# Fitting a nanobody to a DUF493 protein

The starting design is a 116-residue nanobody with no reliably predicted position on its target, a DUF493 domain-containing protein from Bacteroidota.

Target sequence, possibly one domain of the protein: MEDLEALLGRLREKLSEQSWPDVYFFKFIVPTDNEKIGMIYAMFDDSADIQMHESKSNKYTSVSIKTVMIDVESILDIYRKASKIEGIISL

Starting binder: QVQLVESGGGLVQPGGRLRLSCAASGFTFSNIFVQWYRQSPGTERELVAAIFVSSGVTDYGDSVKGRFTISRDNAKTTVYLEMNSLKPEDTATYYCSAGYLFAEYWGRGTQVTVSS

The predicted pose of the binder on its target:
Amino acid sequence: MEDLEALLGRLREKLSEQSWPDVYFFKFIVPTDNEKIGMIYAMFDDSADIQMHESKSNKYTSVSIKTVMIDVESILDIYRKASKIEGIISL
Amino acid sequence: QVQLVESGGGLVQPGGRLRLSCAASGFTFSNIFVQWYRQSPGTERELVAAIFVSSGVTDYGDSVKGRFTISRDNAKTTVYLEMNSLKPEDTATYYCSAGYLFAEYWGRGTQVTVSS
């Protein structure tokens, strides 16, 4: 069984090697579903630069977000929220 | 620990067939998004096919739609690319990649050459 907090712990160690605040890039991939896409958008405010690309067949959607993050814990909290979206892949 | 290993490339005549394999180890296979890319010298990588391993949802690039099929075998933790009706323009190095929990992993690639 994967343990989300153990995986986030490894990510925390990696991210702590740089200074914050700084720009962070998120990328998520989901099977195309307006509700799931809306849930991703709701995790970010209006200052985030969000680029969405639907596959040509519209079977999946990638969402790329460029935004300033104030600290490591805020990044990890985004990944925790994302993990609740069924079928999401966090890159 | 985590590895992707491509195999199945080779030399084939136009109109021929090949099946590429992307063997995955070291992560939970059901929770990955696998893509096949190809690249010819002097070009950017081109998306060929993609699969959500959990749902089986697939997608294809325009240039290969109808000719290539992506699939998975969960028991062998392997994703396949079946390539039919091969053309000289399909000549490229084929790479598999897997998106898995905060990281993207890549194989070393396998060469496919379509020539008479």
């Amino acid at each position: 069984m994967e343990d989300l907090e153990a995986l986030l712990g490894r990510l925390r160690e990696k991210l702590s090697e740089q200074s914050w605040p700084d720009v962070y890039f998120f990328k998520f991939i989901v099977p195309t579903d307006n509700e799931k896409i809306g849930m991703i958008y709701a995790m970010f405010d209006d200052s985030a630069d969000i680029q969405m690309h639907e596959s040509k067949s519209n079977k999946y959607t990638s969402v790329s977000i460029k935004t300033v993050m104030i600290d490591v814990e805020s990044i990890l909290d985004i990944y925790r929220k994302a993990s609740k979206i069924e079928g999401i892949i966090s890159l | 620990q985590v590895q992707l290993v491509e195999s199945g490339g080779g030399l084939v005549q136009p109109g021929g067939r090949l099946r590429l394999s992307c063997a995955a180890s070291g992560f939970t296979f059901s929770n990955i998004f696998v893509q096949w890319y190809r690249q010819s010298p002097g070009t950017e990588r081109e998306l060929v096919a993609a699969i959500f391993v959990s749902s089986g949802v697939t997608d294809y690039g325009d240039s290969v739609k109808g000719r290539f099929t992506i699939s998975r075998d969960n028991a062998k933790t392997t994703v396949y690319l079946e390539m039919n009706s091969l053309k000289p323009e399909d000549t490229a190095t084929y790479y598999c990649s897997a998106g898995y929990l905060f990281a993207e992993y890549w194989g070393r690639g396998t060469q496919v050459t379509v020539s008479s």

All structures and outcomes here are computed, with no assay behind them. Numbering runs sequentially along each chain rather than following an antibody scheme. Each variant edits the binding loops (CDR1, CDR2 and CDR3) of the working design, the best so far, and is compared with it. Residues belong to the binder unless marked as the target's.

## Isoleucine 32 to phenylalanine, phenylalanine 33 to tryptophan, phenylalanine 52 to arginine

Two CDR1 side chains grow and CDR2 gains a positive charge. The old residues have no assignable contacts. In the prediction, these edits render the binder less sticky toward the target. Its placement stays uncertain, so contacts cannot explain why.

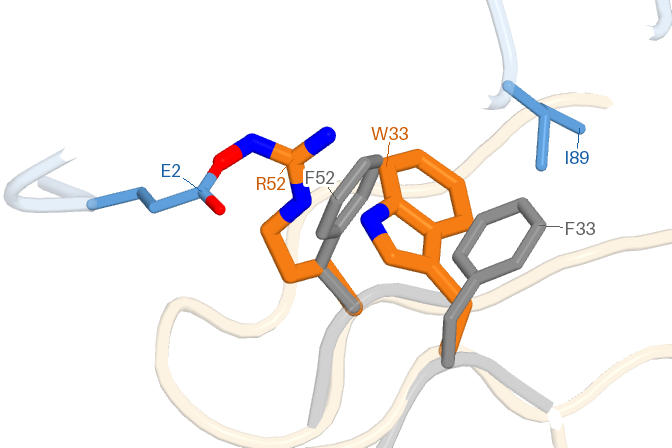
Phenylalanine 52 to arginine and phenylalanine 33 to tryptophan near target Glu2 and Ile89, with the old binder overlaid on the new pose (old side chains gray, new orange, target blue). Each close-up shows one of several predicted models, with close polar atoms joined by dashes; only those that persist from model to model count as bonds in the text.

## Asparagine 31 to valine, phenylalanine 52 to arginine, glycine 99 to serine

Arg52 now accompanies a less polar CDR1 and a small side chain at CDR3's Gly99, again without known starting contacts. Probably, these edits leave the modelled binder binding less tightly. No dependable pose emerges to suggest a cause.

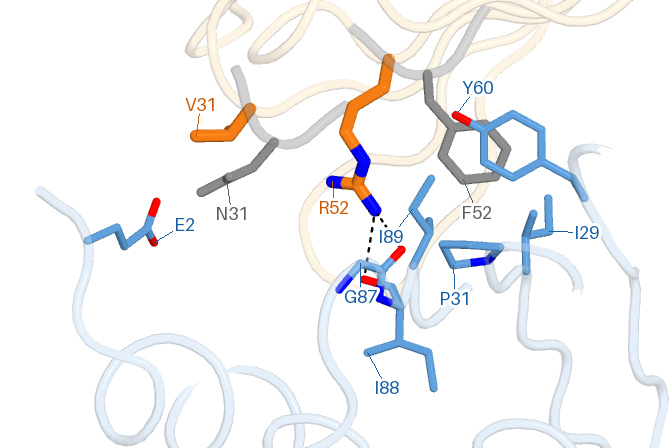
Phenylalanine 52 to arginine and asparagine 31 to valine, with target Ile29, Pro31, Tyr60 and Ile89.

## Phenylalanine 33 to tyrosine, phenylalanine 102 to glycine

Phe33 gains a hydroxyl and CDR3's Phe102 loses its side chain; neither has established partners. The variant's predicted grip loosens. It too lacks a settled position, and the starting design stays in place.

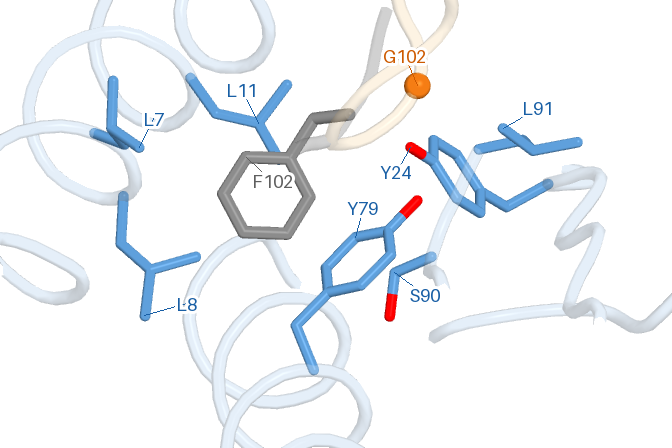
Phenylalanine 102 to glycine, with target Leu7, Leu11, Tyr79 and Leu91.

## Isoleucine 32 to valine, leucine 101 to phenylalanine

Ile32 shrinks and CDR3's Leu101 becomes aromatic, with no earlier contacts to compare. The computed call on binding is favorable.

A credible pose appears, with Phe101 against target Leu4, Leu7 and Ser90, and Val32 grazing target Ile89. The ring plausibly suits those greasy helical leucines, although either edit could be responsible. Both enter the working design.

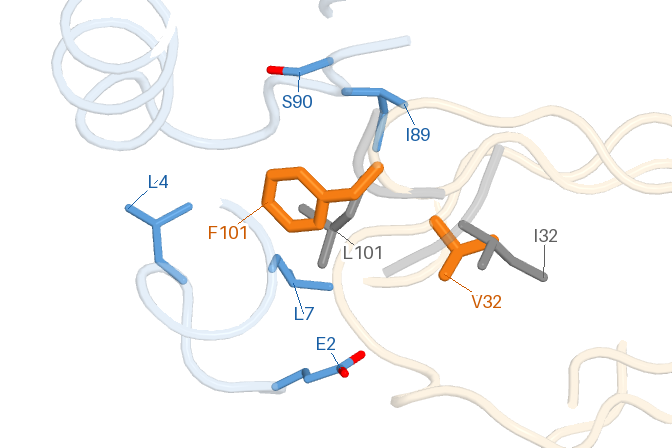
Leucine 101 to phenylalanine and isoleucine 32 to valine, with target Leu4, Leu7, Ile89 and Ser90.

## Valine 57 to threonine, threonine 58 to alanine, phenylalanine 102 to leucine

In CDR2, Val57 and Thr58 only brush target Lys59. Phe102 rests on target Leu7, Leu11 and Tyr79, and shares a backbone hydrogen bond with target Ser90. As modelled, the edits render the binder much stickier.

Leu102 keeps that bond and sits against target Leu11, Tyr79 and Leu91. Thr57 and Ala58 remain peripheral, but neighboring Asp59 gains packing with target Ser55 and Ser57 and a hydrogen bond to the latter's backbone. Tyr100 loses its hydrogen bond to target Glu2. Together the edits may let both loops seat better, and all three are carried forward.

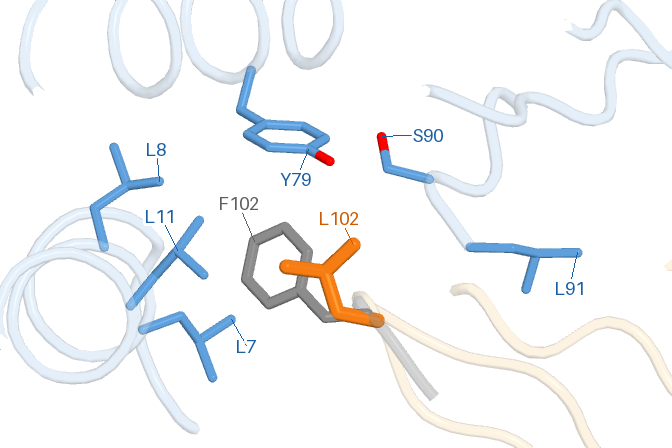
Phenylalanine 102 to leucine, with target Leu11, Tyr79, Ser90 and Leu91.

## Phenylalanine 52 to asparagine, threonine 57 to valine, leucine 102 to isoleucine

Phe52 covers target Ile29, Val30, Pro31, Tyr60 and Ile89. Thr57 skims target Lys59, and Leu102 meets target Leu11, Tyr79 and Leu91. The edits are expected to leave the binder binding far less tightly. The pose becomes unreliable, perhaps because small, polar asparagine cannot cover that hydrophobic patch as the ring does.

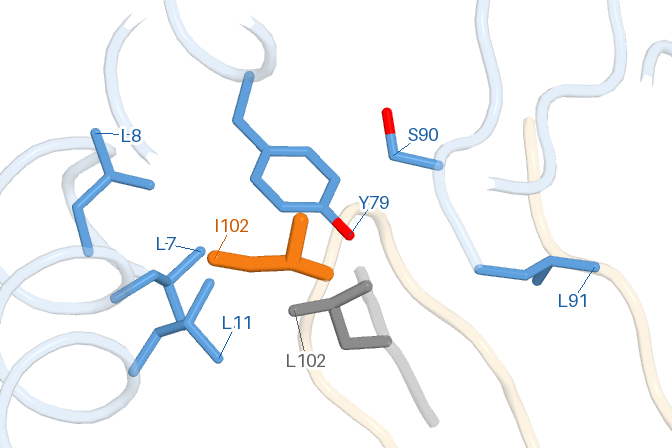
Leucine 102 to isoleucine, with target Leu11, Tyr79 and Leu91.

## Threonine 57 to proline, tyrosine 100 to tryptophan, leucine 102 to tyrosine

Thr57 lightly touches target Lys59, as Tyr100 does target Ile89, Ser90 and Leu91, while Leu102 nestles against target Tyr79. The predicted grip loosens sharply. No new contacts can be trusted. Proline may constrain CDR2, or the larger rings may crowd CDR3.

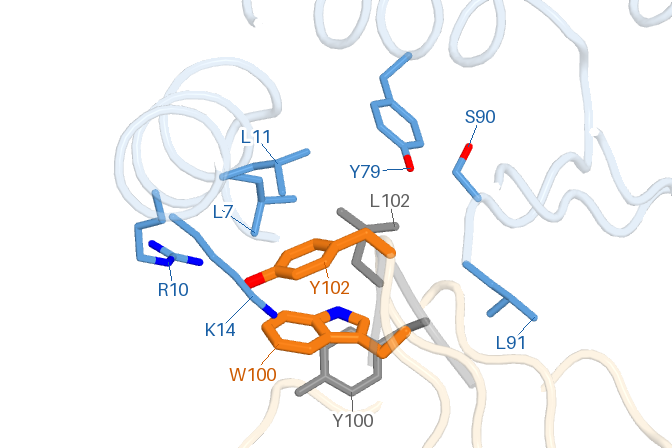
Leucine 102 to tyrosine and tyrosine 100 to tryptophan, with target Leu11, Lys14, Tyr79 and Leu91.

## Phenylalanine 52 to threonine, aspartate 59 to glutamate, glycine 99 to methionine

Phe52 covers its hydrophobic patch, Asp59 hydrogen-bonds to target Ser55, Ser57 and the Lys59 backbone, and Gly99 grazes target Ile89 and Leu91. The computed verdict on binding is strongly unfavorable, and the placement becomes uncertain. Glutamate keeps the charge but may overreach the target loop, though the other edits could matter as much.

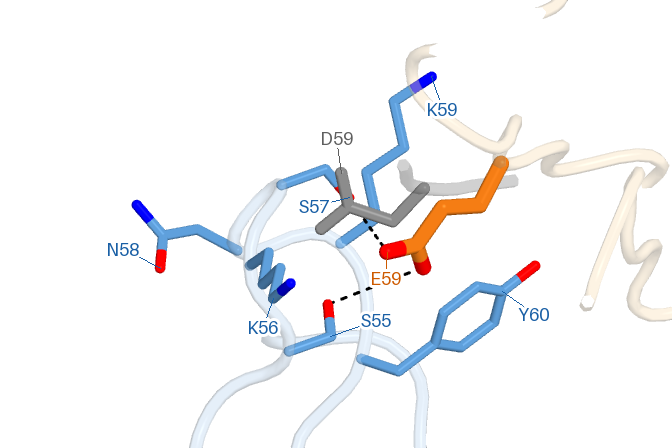
Aspartate 59 to glutamate, beside target Ser55 through Tyr60.

## Phenylalanine 52 to tyrosine, phenylalanine 101 to histidine

Phe52 lies on the patch around target Val30, and Phe101 on target Leu4, Leu7, Tyr79 and Ser90. In the model, these edits render the binder far less sticky.

Tyr52 hydrogen-bonds to the backbone of target Ile29 and trades target Val30 for Gly87. His101 retains only target Leu7. Leu102 leaves target Leu11, Asp59 stops packing against target Lys59, and framework Lys65 loses its bond to target Ser57. The new hydrogen bond apparently cannot offset these losses.

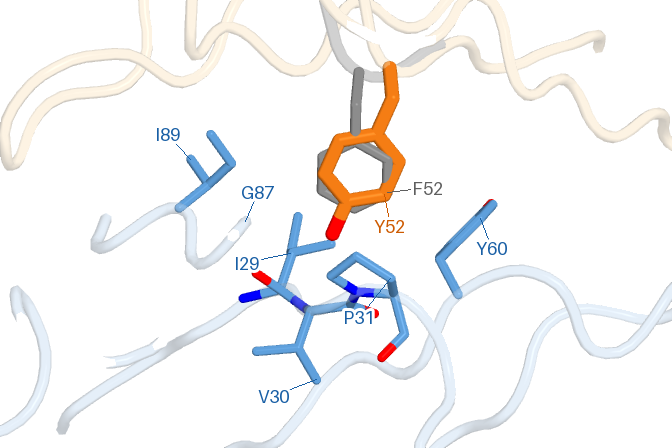
Phenylalanine 52 to tyrosine, with target Ile29, Val30, Pro31 and Gly87.

## Alanine 58 to glycine, aspartate 59 to glutamine, glycine 99 to glutamate

Ala58 brushes target Lys59, Asp59 bonds to the target's serine loop (Ser55 to Lys59), and Gly99 borders target Ile89 and Leu91. Probably, the edits leave the modelled binder holding far less tightly. Without a trustworthy pose, one can only suspect the removal of charge from a polar site and its addition beside a greasy one.

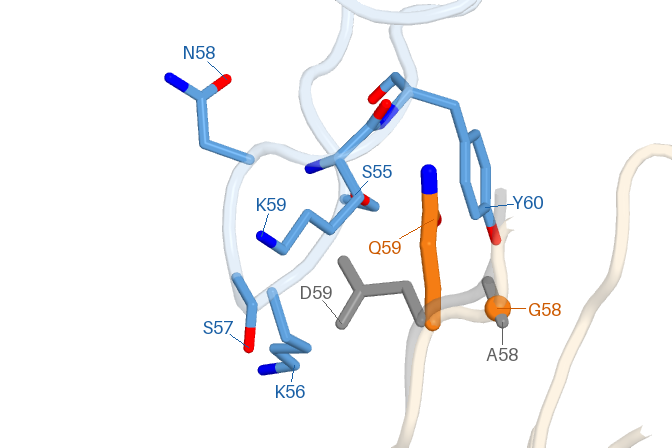
Aspartate 59 to glutamine and alanine 58 to glycine, overlaid on the earlier pose beside target Ser55 through Tyr60.

## Threonine 28 to leucine, phenylalanine 33 to tyrosine, alanine 103 to valine

In CDR1, Thr28 skims target Met1 and Glu2, while Phe33 presses on target Ile29, Tyr60 and Ile89. CDR3's Ala103 just reaches target Leu91. The computed grip loosens greatly, and no clear pose remains. Both variants carrying Tyr33 lose ground, suggesting that a hydroxyl suits this patch poorly, but neither isolates it.

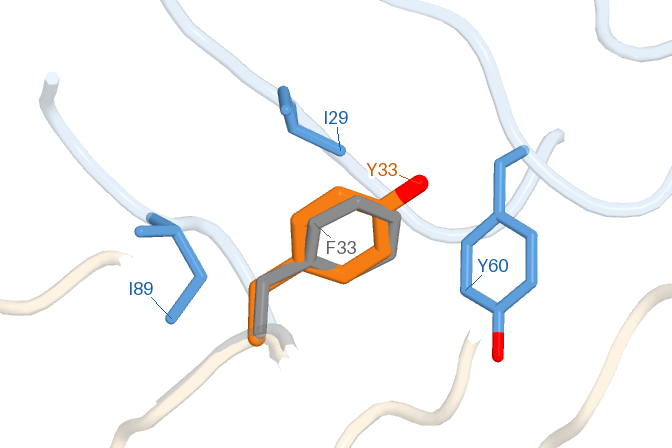
Phenylalanine 33 to tyrosine, with target Ile29, Tyr60 and Ile89.

## Alanine 58 to leucine, phenylalanine 101 to serine, alanine 103 to serine

The alanines graze target Lys59 and Leu91 respectively, while Phe101 spans target Leu4, Leu7, Tyr79 and Ser90. The call on predicted binding is strongly unfavorable.

Leu58 and Ser103 make only glancing contact, and Ser101 keeps just target Leu7. Asp59, Lys65 and Leu102 suffer the same losses as in the His101 variant, which suggests that Phe101 helps seat the whole interface.

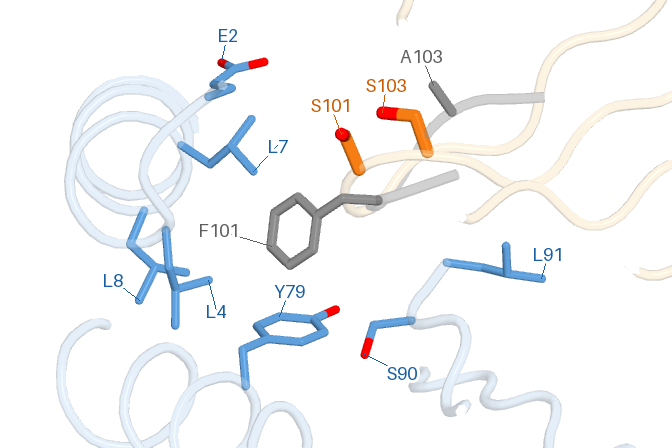
Phenylalanine 101 to serine and alanine 103 to serine, with target Leu4, Leu7, Tyr79 and Leu91.

## Alanine 50 to leucine, tyrosine 100 to leucine, leucine 102 to phenylalanine

CDR2's Ala50 abuts target Tyr60, Tyr100 skims the target's last residues, and Leu102 meets target Leu11, Tyr79 and Leu91. By prediction, the edits render the binder much less sticky, with no dependable placement. Phe102 is compatible with a pose in an earlier working design, so crowding at position 50 or the lost ring at 100 may contribute.

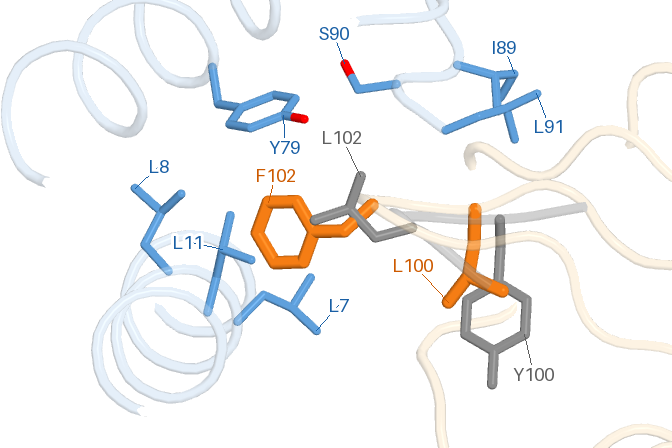
Leucine 102 to phenylalanine and tyrosine 100 to leucine, with target Leu11, Tyr79, Ile89 and Leu91.

## Phenylalanine 52 to tyrosine, aspartate 59 to tryptophan

Phe52 lies over the target's Ile29 to Pro31 strand, and Asp59 engages the serine loop. The edits are expected to leave the binder attached far less tightly. The pose is unresolved, but a bulky indole seems unlikely to reproduce the hydrogen bonds of a short carboxylate.

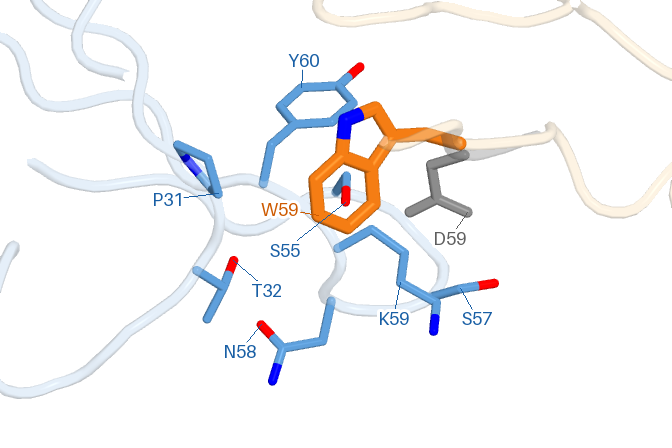
Aspartate 59 to tryptophan, overlaid on the earlier pose near target Ser55, Ser57, Lys59 and Tyr60.

## Phenylalanine 52 to tryptophan, aspartate 59 to proline

The same strand contacts and loop hydrogen bonds are in play. This variant's modelled grip loosens markedly.

Trp52 loses target Ile29 and bonds to the backbone of target Gly87. Pro59 merely leans on target Lys59. Target Tyr60 exchanges Ala50 for the binder's Gln35, Tyr37 and Leu47, while Lys65 releases target Ser57. These new framework contacts seem a poor substitute for the polar network.

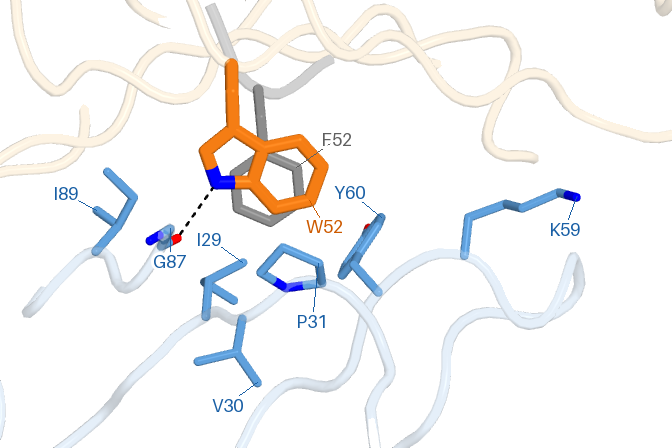
Phenylalanine 52 to tryptophan, with target Val30, Pro31, Tyr60 and Gly87.

## Threonine 28 to serine, serine 55 to aspartate, tyrosine 100 to phenylalanine

Thr28 brushes target Met1 and Glu2, the binder's own Ser55 in CDR2 has no steady partner, and Tyr100 grazes target Ile89, Ser90 and Leu91. The computed effect on binding is favorable.

Ser28 now rests against target Met1, Asp55 still lacks a partner, and Phe100 keeps the same light contacts. Trimming a methyl and a hydroxyl may ease the fit, but the contacts explain little. All three edits join the working design.

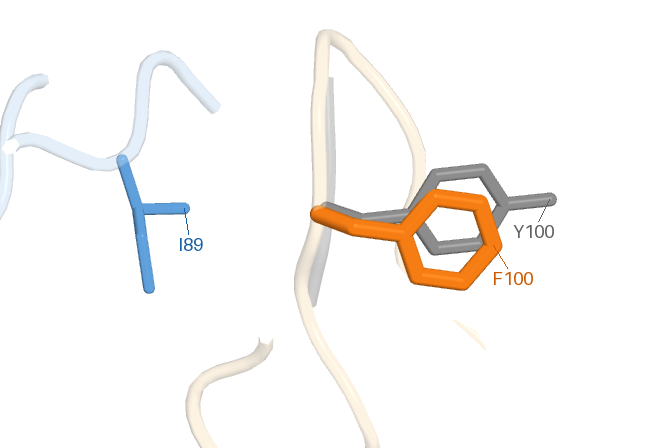
Tyrosine 100 to phenylalanine, beside target Ile89.

## Phenylalanine 33 to isoleucine, leucine 102 to aspartate

Phe33 contacts target Ile29, Tyr60 and Ile89, and Leu102 contacts target Leu11, Tyr79 and Leu91. In the prediction, the edits render the binder far less sticky.

The pose shifts. Ile33 keeps only target Ile89, while Asp102 forms a salt bridge with target Lys14 and a hydrogen bond with target Tyr24. Phe101 takes over the backbone bond to target Ser90, and Ala50 and Asp59 lose target Tyr60 and Ser55 respectively. The charge may find polar partners at the expense of the wider fit.

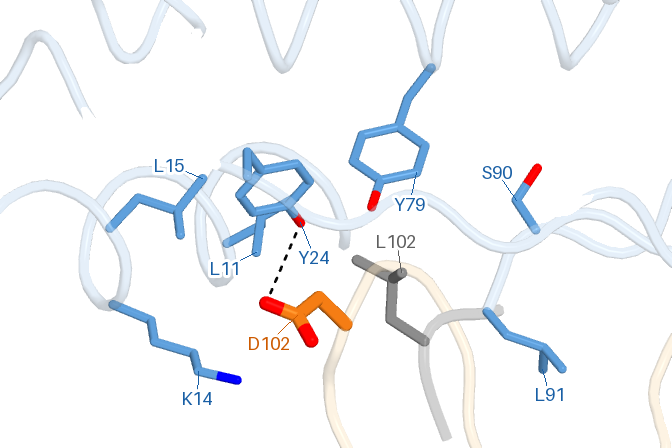
Leucine 102 to aspartate, with target Leu11, Lys14, Tyr24 and Tyr79.

## Valine 32 to methionine, glycine 99 to isoleucine, leucine 102 to valine

Val32 and Gly99 lie at the edge of target Ile89, while Leu102 reaches across to target Leu11. Probably, the edits leave the modelled binder binding much less tightly.

Met32 stays marginal, and Ile99 presses against target Ile89 and Leu91. Shorter Val102 loses target Leu11 to Phe101, and Phe100 picks up target Leu7. However, Asn31 and Asp59 lose hydrogen bonds to the backbones of target Ile88 and Ser57 respectively. Repacking CDR3 may pull the other loops out of position.

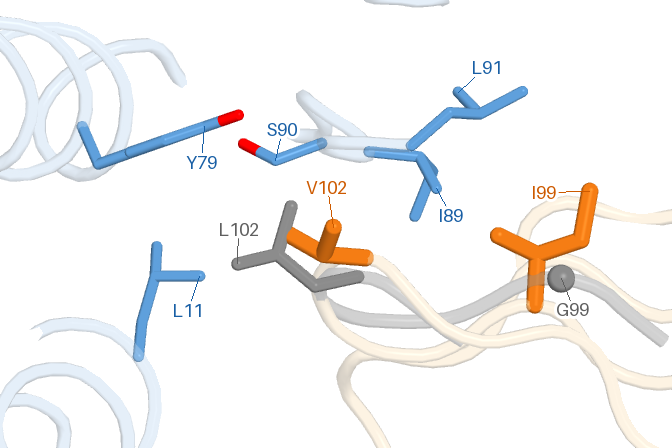
Leucine 102 to valine and glycine 99 to isoleucine, with target Leu11, Tyr79, Ile89 and Leu91.

## Alanine 58 to leucine, aspartate 59 to tyrosine

Ala58 skims target Lys59, while Asp59 bonds to target Ser55, Ser57 and the backbone from Ser57 to Lys59. The predicted grip loosens severely, leaving no reliable pose. As with the other replacements of Asp59, disruption of that network is a plausible cause, though never tested alone.

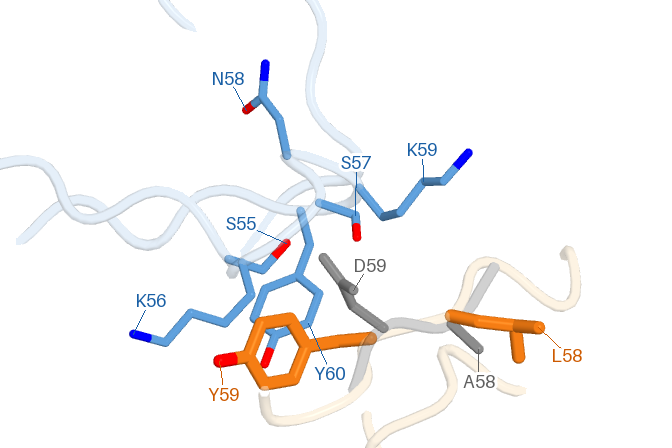
Aspartate 59 to tyrosine and alanine 58 to leucine, overlaid on the earlier pose beside target Ser55 through Tyr60.

## The resulting design

The best design carries Ser28, Val32, Asp55, Thr57, Ala58, Phe100, Phe101 and Leu102. Its predicted binding is far better than the starting design's, with moderate confidence in the interface.

Final sequence: QVQLVESGGGLVQPGGRLRLSCAASGFSFSNVFVQWYRQSPGTERELVAAIFVSDGTADYGDSVKGRFTISRDNAKTTVYLEMNSLKPEDTATYYCSAGFFLAEYWGRGTQVTVSS

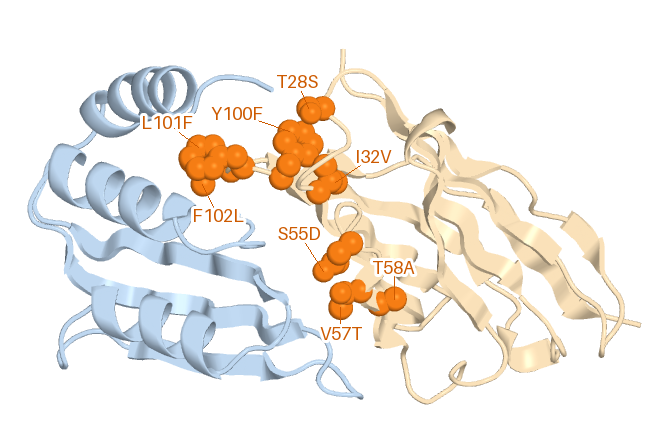
The whole final complex, with the target pale blue, the binder pale orange and side chains that differ from the start as orange spheres.

## What this target wants from a binder

The predictions favor hydrophobic coverage of two neighboring surfaces. On the target's helices, aromatic Phe101 covers target Leu4, Leu7, Leu8 and Tyr79, while aliphatic Leu102 reaches target Leu11 and Leu91 and pairs its backbone with target Ser90. Around the target's strands, the plain rings of Phe33 and Phe52 cover target Ile29, Tyr60 and nearby Ile89, with small Ala50 alongside.

They also favor a short carboxylate, Asp59, hydrogen-bonding into the target's serine loop, supported by framework Asp62 and Lys65. At the margins, Asn31 bonds to the backbone of target Ile88, Ser28 meets target Met1, and Thr57 rests on target Lys59.

The predictions disfavor variants that replace Asp59, alter the rings at 33 or 52, put polar residues at 101 or 102, reshape Leu102, or add a side chain at Gly99, even when new contacts appear. Because every variant combines edits, these preferences for individual positions remain inferences.